# Shaping a nanobody against HyaE

A tryptophan flanked by two aspartates marks one edge of this site on the target, the hydrogenase-1 expression protein HyaE from Rhodobacterales. Beside it lie helices that mix acidic and nonpolar side chains. Every structure and binding effect described here is computed, and none has been measured in a laboratory.

Target sequence: MTHPLVTRLTEEFGFPAFDDRVAFDAWRDRPGVQVAFVPGDAARNLETPDVAVILPELHMTFQRAFVVCVVGDGIERELRNETGVLKTPSLIFFRDGICLGGIARVRDWDDYMARIPRFLAARPAAEAPAVPTPAA

Starting nanobody: QVQLQESGGGLVQAGGSLRLSCAASGFTFRNYWMGWYRQAPGKEREFVAAIAYVGTTNYADSVKGRFTISRDNAKNTVYLQMNSLKPEDTAVYYCAAGRRIFSKRWDYWGQGTQVTVSS

Here is the predicted structure of the unmutated complex.
């Protein structure tokens, strides 16, 4: 049973939820930037609802420059261990199937505004980055 | 030194409009949810409206369609536009600010501004 504000991400905002690794990998391994929300134990983690309400605000603020999913309990541990983003709740960023890193725990709005553009500009195997310098 | 200062309250006839303002200082405004609560005499303080960092709003059912919350991050100010006012809207209106309102309570509260709606 998950927190109502996490359920809202899927039901109201249409973000897919994955509890199966094959389905998650297929979704992640597409062009562009993917953000995986890892709620952790939503029943006990007091920060999970705060990140859950911030996530649609981020999606809107960055003009849908990334796609979002919610990570289910069935794959959460494996994903945390593989990416090194161990604390929850967290946002894990991927580009073209490669982990760019993540943002663990709830942060101030200013922190998201400083960090997310760097993920959006990052290239895992950049021969020619799309952004020759960060926009500012 | 955190301050939330409400203004714009007053006496108004039923069906009228008022715009409340809440000027904030002493914290980084854009990192906070802002909200409005109200308290009528002899009643518990009740939720009216809240606004997230850039625009997501939430309203009590009793005010939906009549009240609009907005914020101006450049002026560190949150507003409550109240239209089609009813006598039951009579209350002291309080501004609130919170960084983590879903895991913690609201961090700061204003002193309130009186709104009186005459029939």
């Amino acid at each position: 049973m998950t927190h109502p504000l996490v359920t809202r991400l899927t039901e109201e905002f249409g973000f897919p939820a994955f509890d199966d690794r094959v389905a998650f990998d297929a979704w992640r391994d597409r062009p562009g930037v993917q953000v995986a929300f890892v709620p952790g134990d939503a029943a006990r983690n007091l920060e999970t609802p705060d990140v859950a309400v911030i996530l649609p605000e981020l999606h809107m603020t960055f003009q849908r420059a990334f796609v979002v999913c919610v990570v289910g309990d069935g794959i959460e541990r494996e994903l945390r261990n593989e990416t090194g983003v161990l604390k929850t709740p967290s946002l894990i960023f991927f580009r073209d199937g490669i982990c760019l890193g993540g943002i663990a725990r709830v942060r101030d709005w200013d922190d998201y505004m400083a960090r997310i553009p760097r993920f959006l500009a990052a290239r895992p195997a950049a021969e020619a980055p799309a952004v020759p310098t960060p926009a500012a | 030194q955190v301050q939330l200062q409400e203004s714009g309250g007053g006496l108004v006839q039923a069906g009228g409009s008022l715009r409340l303002s809440c000027a904030a200082s002493g914290f980084t405004f854009r990192n906070y949810w802002m909200g409005w609560y109200r308290q009528a005499p002899g009643k518990e303080r009740e939720f009216v409206a809240a606004i997230a960092y850039v625009g997501t709003t939430n309203y009590a059912d009793s005010v939906k369609g009549r009240f609009t919350i907005s914020r101006d991050n450049a002026k560190n100010t949150v507003y409550l536009q109240m239209n089609s006012l009813k006598p039951e809207d009579t209350a002291v209106y309080y501004c609130a600010a919170g960084r983590r309102i879903f895991s913690k309570r609201w961090d700061y509260w204003g002193q309130g501004t009186q709104v009186t709606v005459s029939s």

Numbering runs sequentially along each chain, without an antibody scheme. Each mutant makes one swap in the working design, the best binder so far.

## The CDR2 and CDR1 loops

What happens when Y53W enlarges an aromatic ring in CDR2?

Prediction: The mutant is expected to be a weaker binder. The tyrosine rests against target I54 and W109, whereas the tryptophan version cannot be placed reliably. The larger ring may not fit that space.

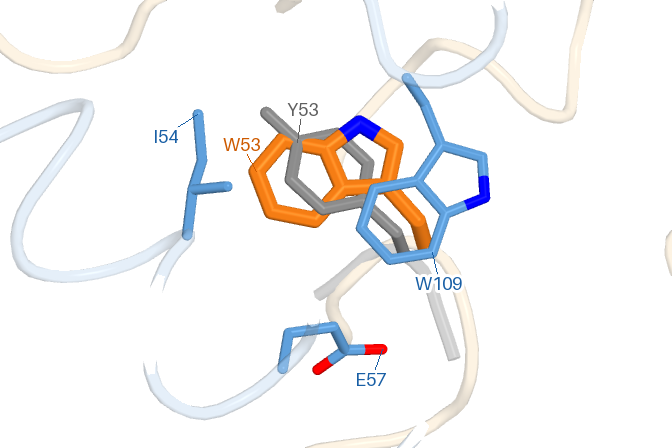
Y53W beside target I54, E57 and W109, with the old side chain in gray, the new one in orange and target residues in blue. Each close-up shows one of several predicted models, with close polar atoms joined by dashes; only those that persist from model to model count as bonds in the text.

What if T56N trades one polar CDR2 side chain for another?

Prediction: The swap is expected to reduce affinity. Threonine hydrogen-bonds to target E57 through both backbone and side chain, while asparagine leaves the binding arrangement uncertain. The hydroxyl's exact reach probably matters.

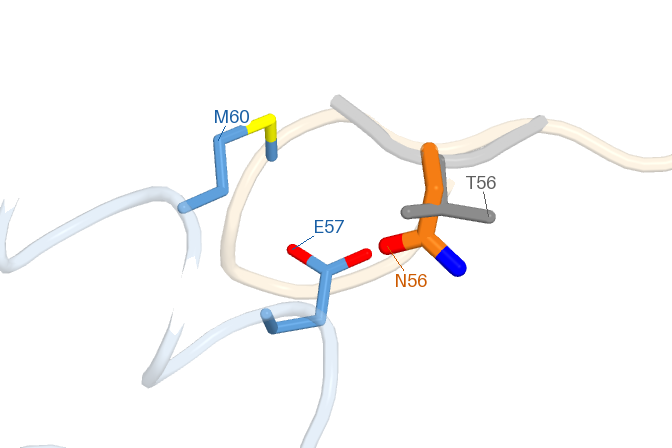
T56N laid onto the earlier design's pose, near target E57 and M60.

How does R30Y, replacing a charge with a ring in CDR1, fare?

Prediction: This mutant is predicted to bind worse. Arginine forms a salt bridge with target D110, which neutral tyrosine cannot do. That may explain the loss, though no dependable model shows where the tyrosine goes.

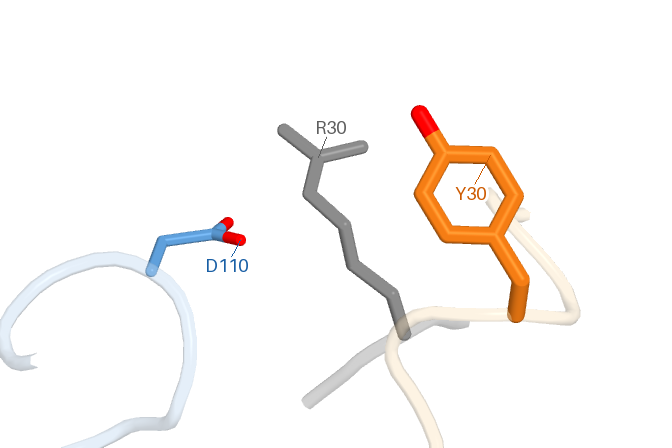
R30Y next to target D110.

What does N58L do by putting a nonpolar side chain at the end of CDR2?

Prediction: The swap is expected to enhance affinity, and it joins the working design. Neither residue touches the target steadily, so there is no direct explanation. Over in CDR3, binder R100 gains contact with target R107, and binder S103 with target E47.

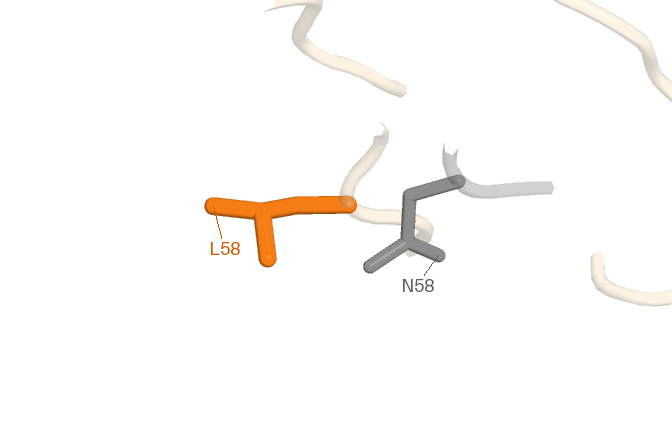
N58L, with no target residue close enough to draw.

Back at binder position 53, what follows when Y53L removes the ring?

Prediction: The mutant is expected to be a much weaker binder. Tyrosine's contacts with target I54 and W109 give way to an unresolved complex. Since tryptophan also falls short, this surface seems to prefer a flat ring of tyrosine's size.

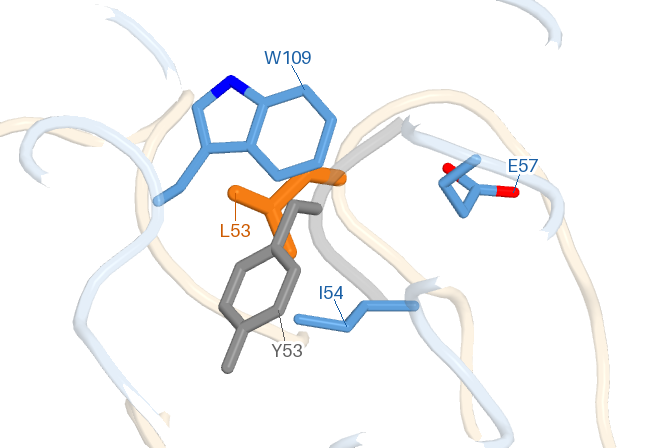
Y53L among target I54, E57 and W109.

What about N31H, which brings a ring into CDR1?

Prediction: The predicted effect is strongly negative. Asparagine lies against target D108 and D110, hydrogen-bonding to the backbone of target W109 and D110 and to the D110 side chain. Histidine yields no trustworthy placement, perhaps because it is too bulky for so close an approach.

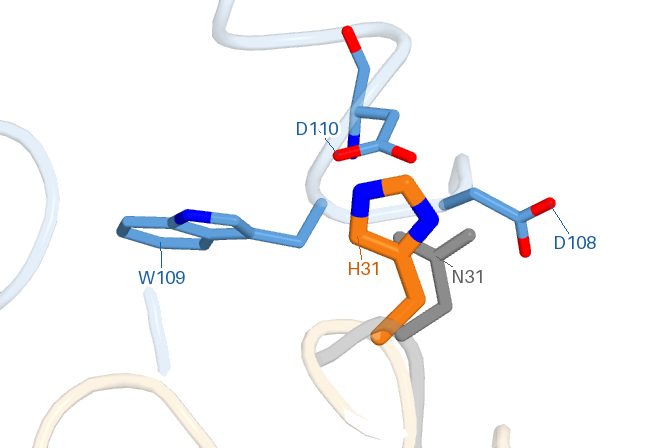
N31H laid onto the earlier design's pose, by target D108, W109 and D110.

What comes of trimming a methyl group from CDR1 with T28S?

Prediction: The mutant is predicted to bind better and becomes the working design. Threonine only grazes target D110, and serine has no lasting contact. Binder R30 also loses its salt bridge to that aspartate, and binder N31 its hydrogen bonds to it, so the contacts do not explain the gain.

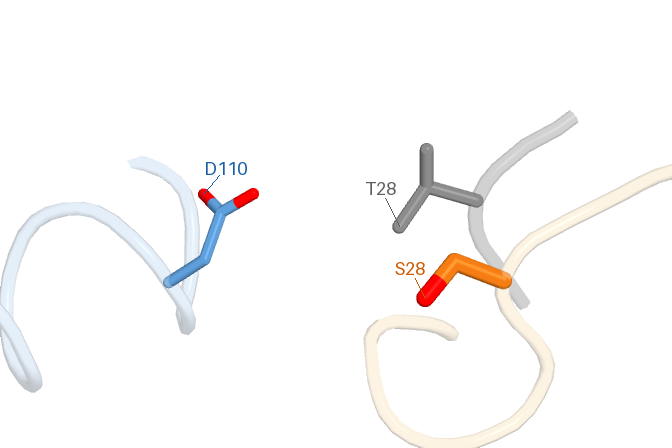
T28S near target D110.

## Around the target's acidic residues

How does CDR3 respond to I101P?

Prediction: The swap is expected to reduce affinity. The isoleucine backbone hydrogen-bonds to target D50, which proline merely brushes. Proline has no backbone NH to donate, a likely reason for the loss.

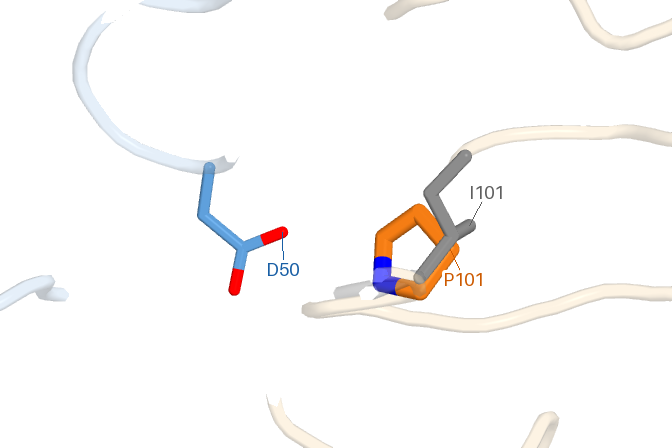
I101P beside target D50.

What if N31L makes that CDR1 position nonpolar at a similar size?

Prediction: This mutant is predicted to bind far worse. Asparagine still leans on target D110 in the working design, but the leucine version finds no convincing fit. Together with histidine, this suggests a need for a side chain that is both small and polar.

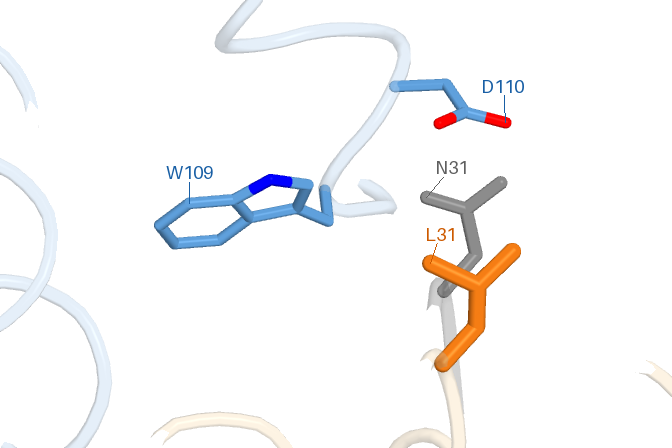
N31L near target W109 and D110.

What happens when T56K puts a positive charge in CDR2, near target E57?

Prediction: The predicted effect is large and negative. Threonine touches target V53 and E57. Lysine keeps the backbone bond to E57 and reaches target F13, but gives up V53 and the side-chain hydrogen bond, while binder F102 gains target L46. As with asparagine, the short hydroxyl-bearing side chain seems hard to replace.

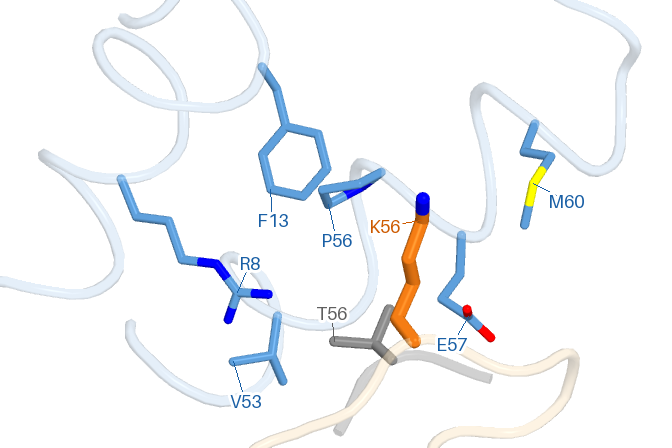
T56K among target residues including F13, V53 and E57.

## The helical face and its rim

What does W33T do by shrinking a large CDR1 side chain?

Prediction: The swap is expected to reduce affinity sharply. Tryptophan covers target V53, and with threonine the complex cannot be modelled with confidence. Threonine is probably too short to shield this nonpolar spot.

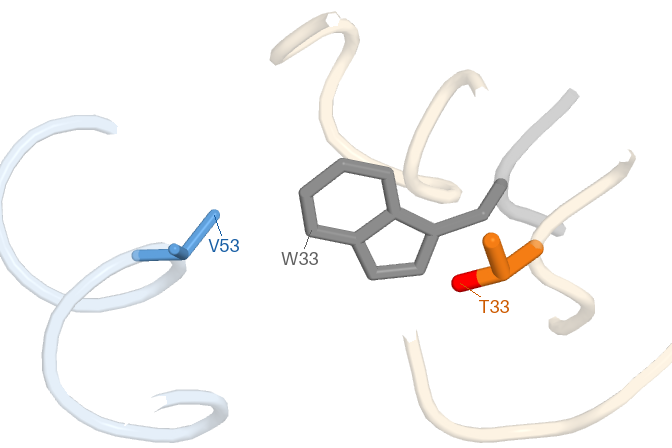
W33T next to target V53.

How does adding a hydroxyl in CDR3, with F102Y, play out?

Prediction: The mutant is expected to be a weaker binder. Both rings sit against target L5, P49 and D50, and the backbone bond to D50 persists, although binder T56 loses target V53. The local contacts offer no explanation, but burying a hydroxyl here may be costly.

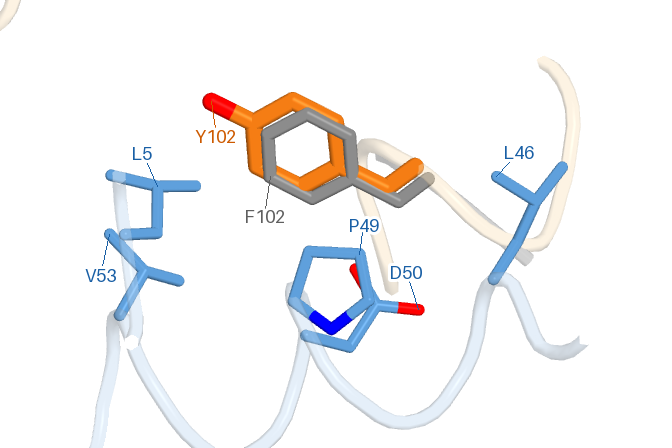
F102Y with target L5, L46, P49, D50 and V53.

What follows when A52L adds bulk to CDR2?

Prediction: The predicted effect is negative. Alanine touches target E57, and leucine adds target V53. Binder W33 gains target I54 and binder F102 gains target L46, but binder N31, V54 and T56 lose target D110, W109 and V53, respectively. The bulk may push neighbours out of place.

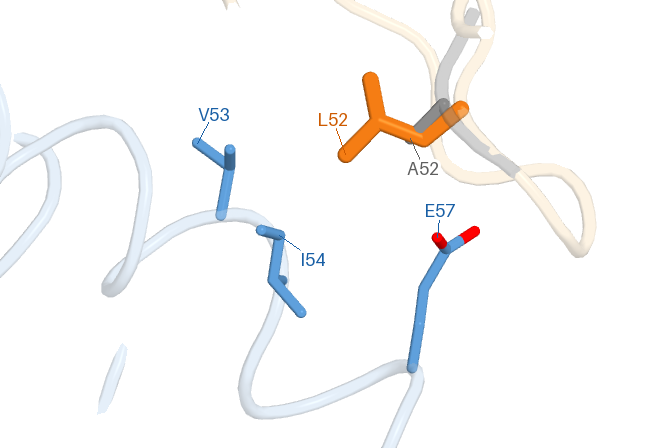
A52L facing target V53, I54 and E57.

And W33F, which gives CDR1 a smaller aromatic ring?

Prediction: The mutant is expected to be a much stronger binder, and the swap is carried forward. Phenylalanine keeps target V53 and adds target I54. Binder V54 now meets target M60, binder L58 meets target L5, and the backbone of binder T57 hydrogen-bonds to target R8.

The contacts lost with A52L are lost here too, so those losses alone cannot decide the outcome. A compact ring plausibly covers what threonine cannot, while letting CDR2 settle closer than tryptophan allows.

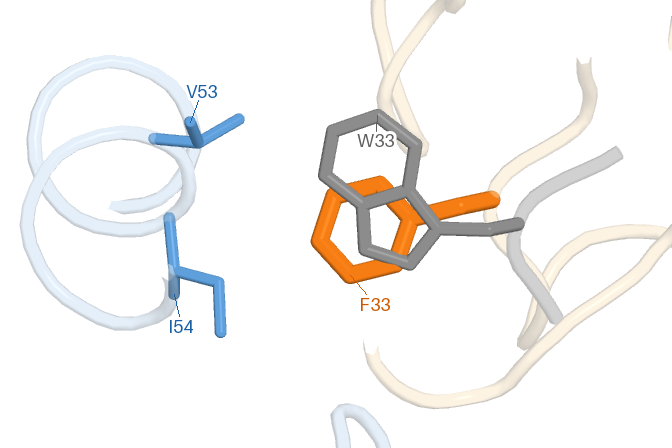
W33F against target V53 and I54.

What does a positive charge in CDR2, from V54R, change?

Prediction: Predicted affinity stays about the same, and the working design keeps valine. Both residues touch target E57 and bond to it through the backbone, though arginine gives up target M60. Binder Y53 gains contact with that glutamate as binder G55 loses its backbone bond to it. The backbone may matter more than the side chain here.

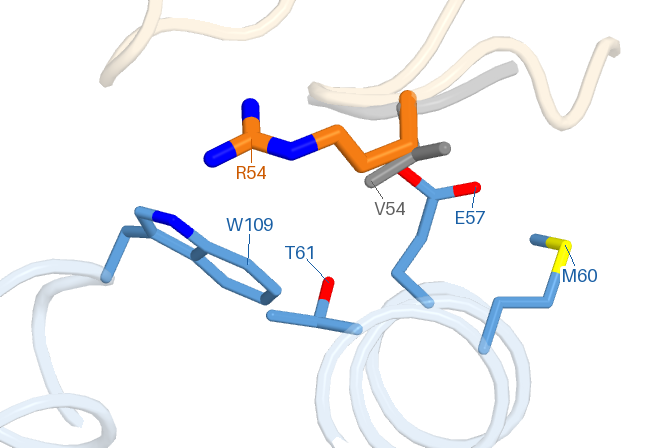
V54R near target E57, M60, T61 and W109.

What about a negative charge in CDR3, from S103D?

Prediction: This mutant is predicted to bind much worse. Serine touches target L46 and E47 and hydrogen-bonds to target D50 through backbone and side chain. Aspartate keeps only L46, probably because the nearby acids repel it. Binder R30 and N31 gain contacts around target D108 to D110, while binder F33, A52 and V54 lose contacts along the helix.

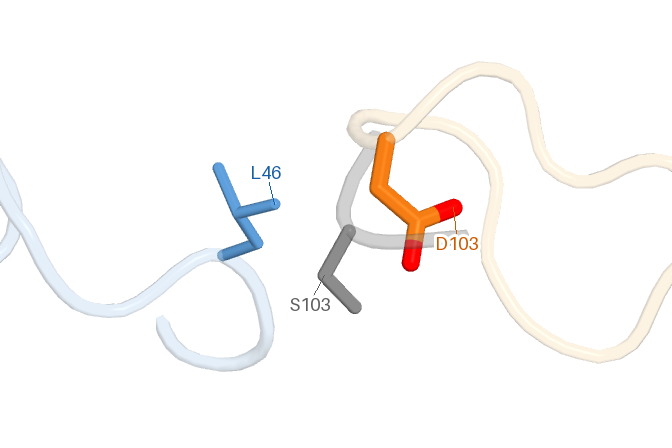
S103D beside target L46, with the old binder laid onto the new pose.

How does A52N, a polar option in CDR2, compare?

Prediction: The swap is expected to reduce affinity greatly. Alanine tucks against target E57, whereas asparagine leaves no reliable picture of the complex. Given leucine's result, space seems tight, and burying an amide may add a further penalty.

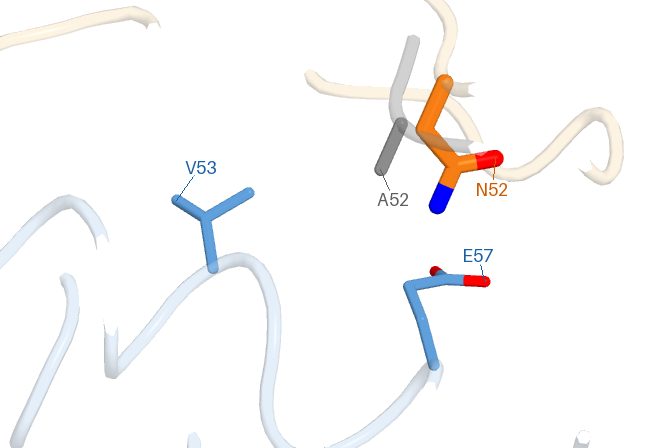
A52N by target V53 and E57.

What happens when L58E makes the end of CDR2 acidic?

Prediction: The predicted effect is strongly negative. Leucine by now nestles against target L5 and V53, while glutamate only skims target R8. Binder F33, V54 and T57 lose target I54, M60 and R8, respectively, as binder R30 and N31 gain contacts around target D108 to D110. A nearby opposite charge apparently cannot replace the nonpolar fit.

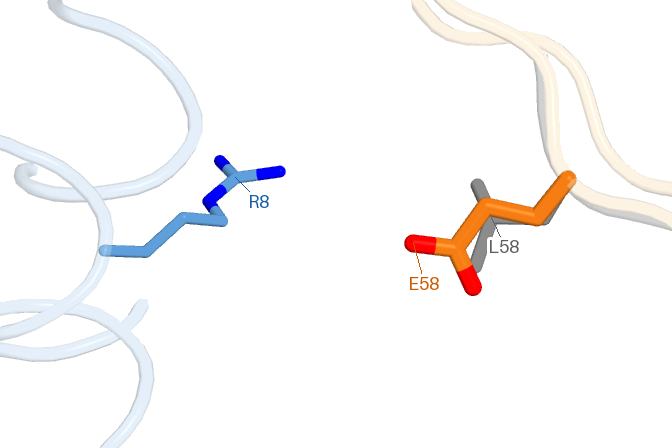
L58E near target R8, with the old binder laid onto the new pose.

## The whole interface

The best design of the series is T28S+W33F+N58L, which is predicted to bind far better than the start.

Its sequence: QVQLQESGGGLVQAGGSLRLSCAASGFSFRNYFMGWYRQAPGKEREFVAAIAYVGTTLYADSVKGRFTISRDNAKNTVYLQMNSLKPEDTAVYYCAAGRRIFSKRWDYWGQGTQVTVSS

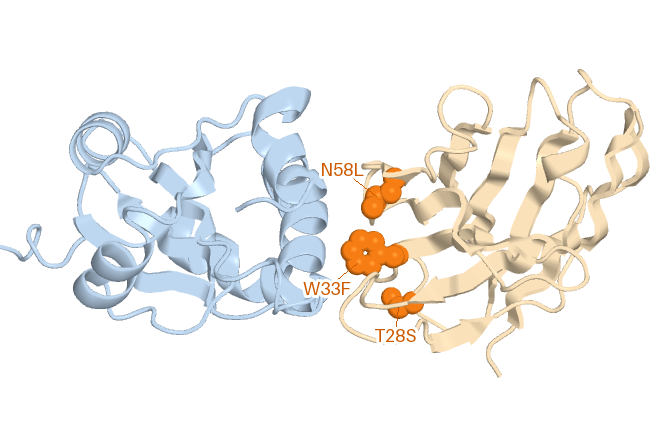
The whole final complex, with the target in pale blue, the binder in pale orange and the side chains that differ from the start as orange spheres.

So what does HyaE want from a binder? The predictions favor well-sized nonpolar side chains: phenylalanine at binder position 33 over target V53 and I54, leucine at 58 against target L5 and V53, phenylalanine at 102 beside target L5, L46 and P49, and tyrosine at 53 against target W109.

They also favor neutral hydrogen-bond donors for the acids on the helices. The CDR2 backbone and binder T56 hold target E57, while the CDR3 backbone and binder S103 hold target D50. Binder R99 and R100 form salt bridges with target D108, though no swap tests them.

Elsewhere on the binder, the models prefer alanine at 52 and tolerate valine or arginine at 54. They favor serine at 28, arginine at 30 and asparagine at 31, even though these lack steady contacts in the final complex. They argue against acids at 58 and 103, proline at 101, extra bulk at 52, longer side chains at 56, a hydroxyl on the ring at 102, and removing the ring at 33 or 53.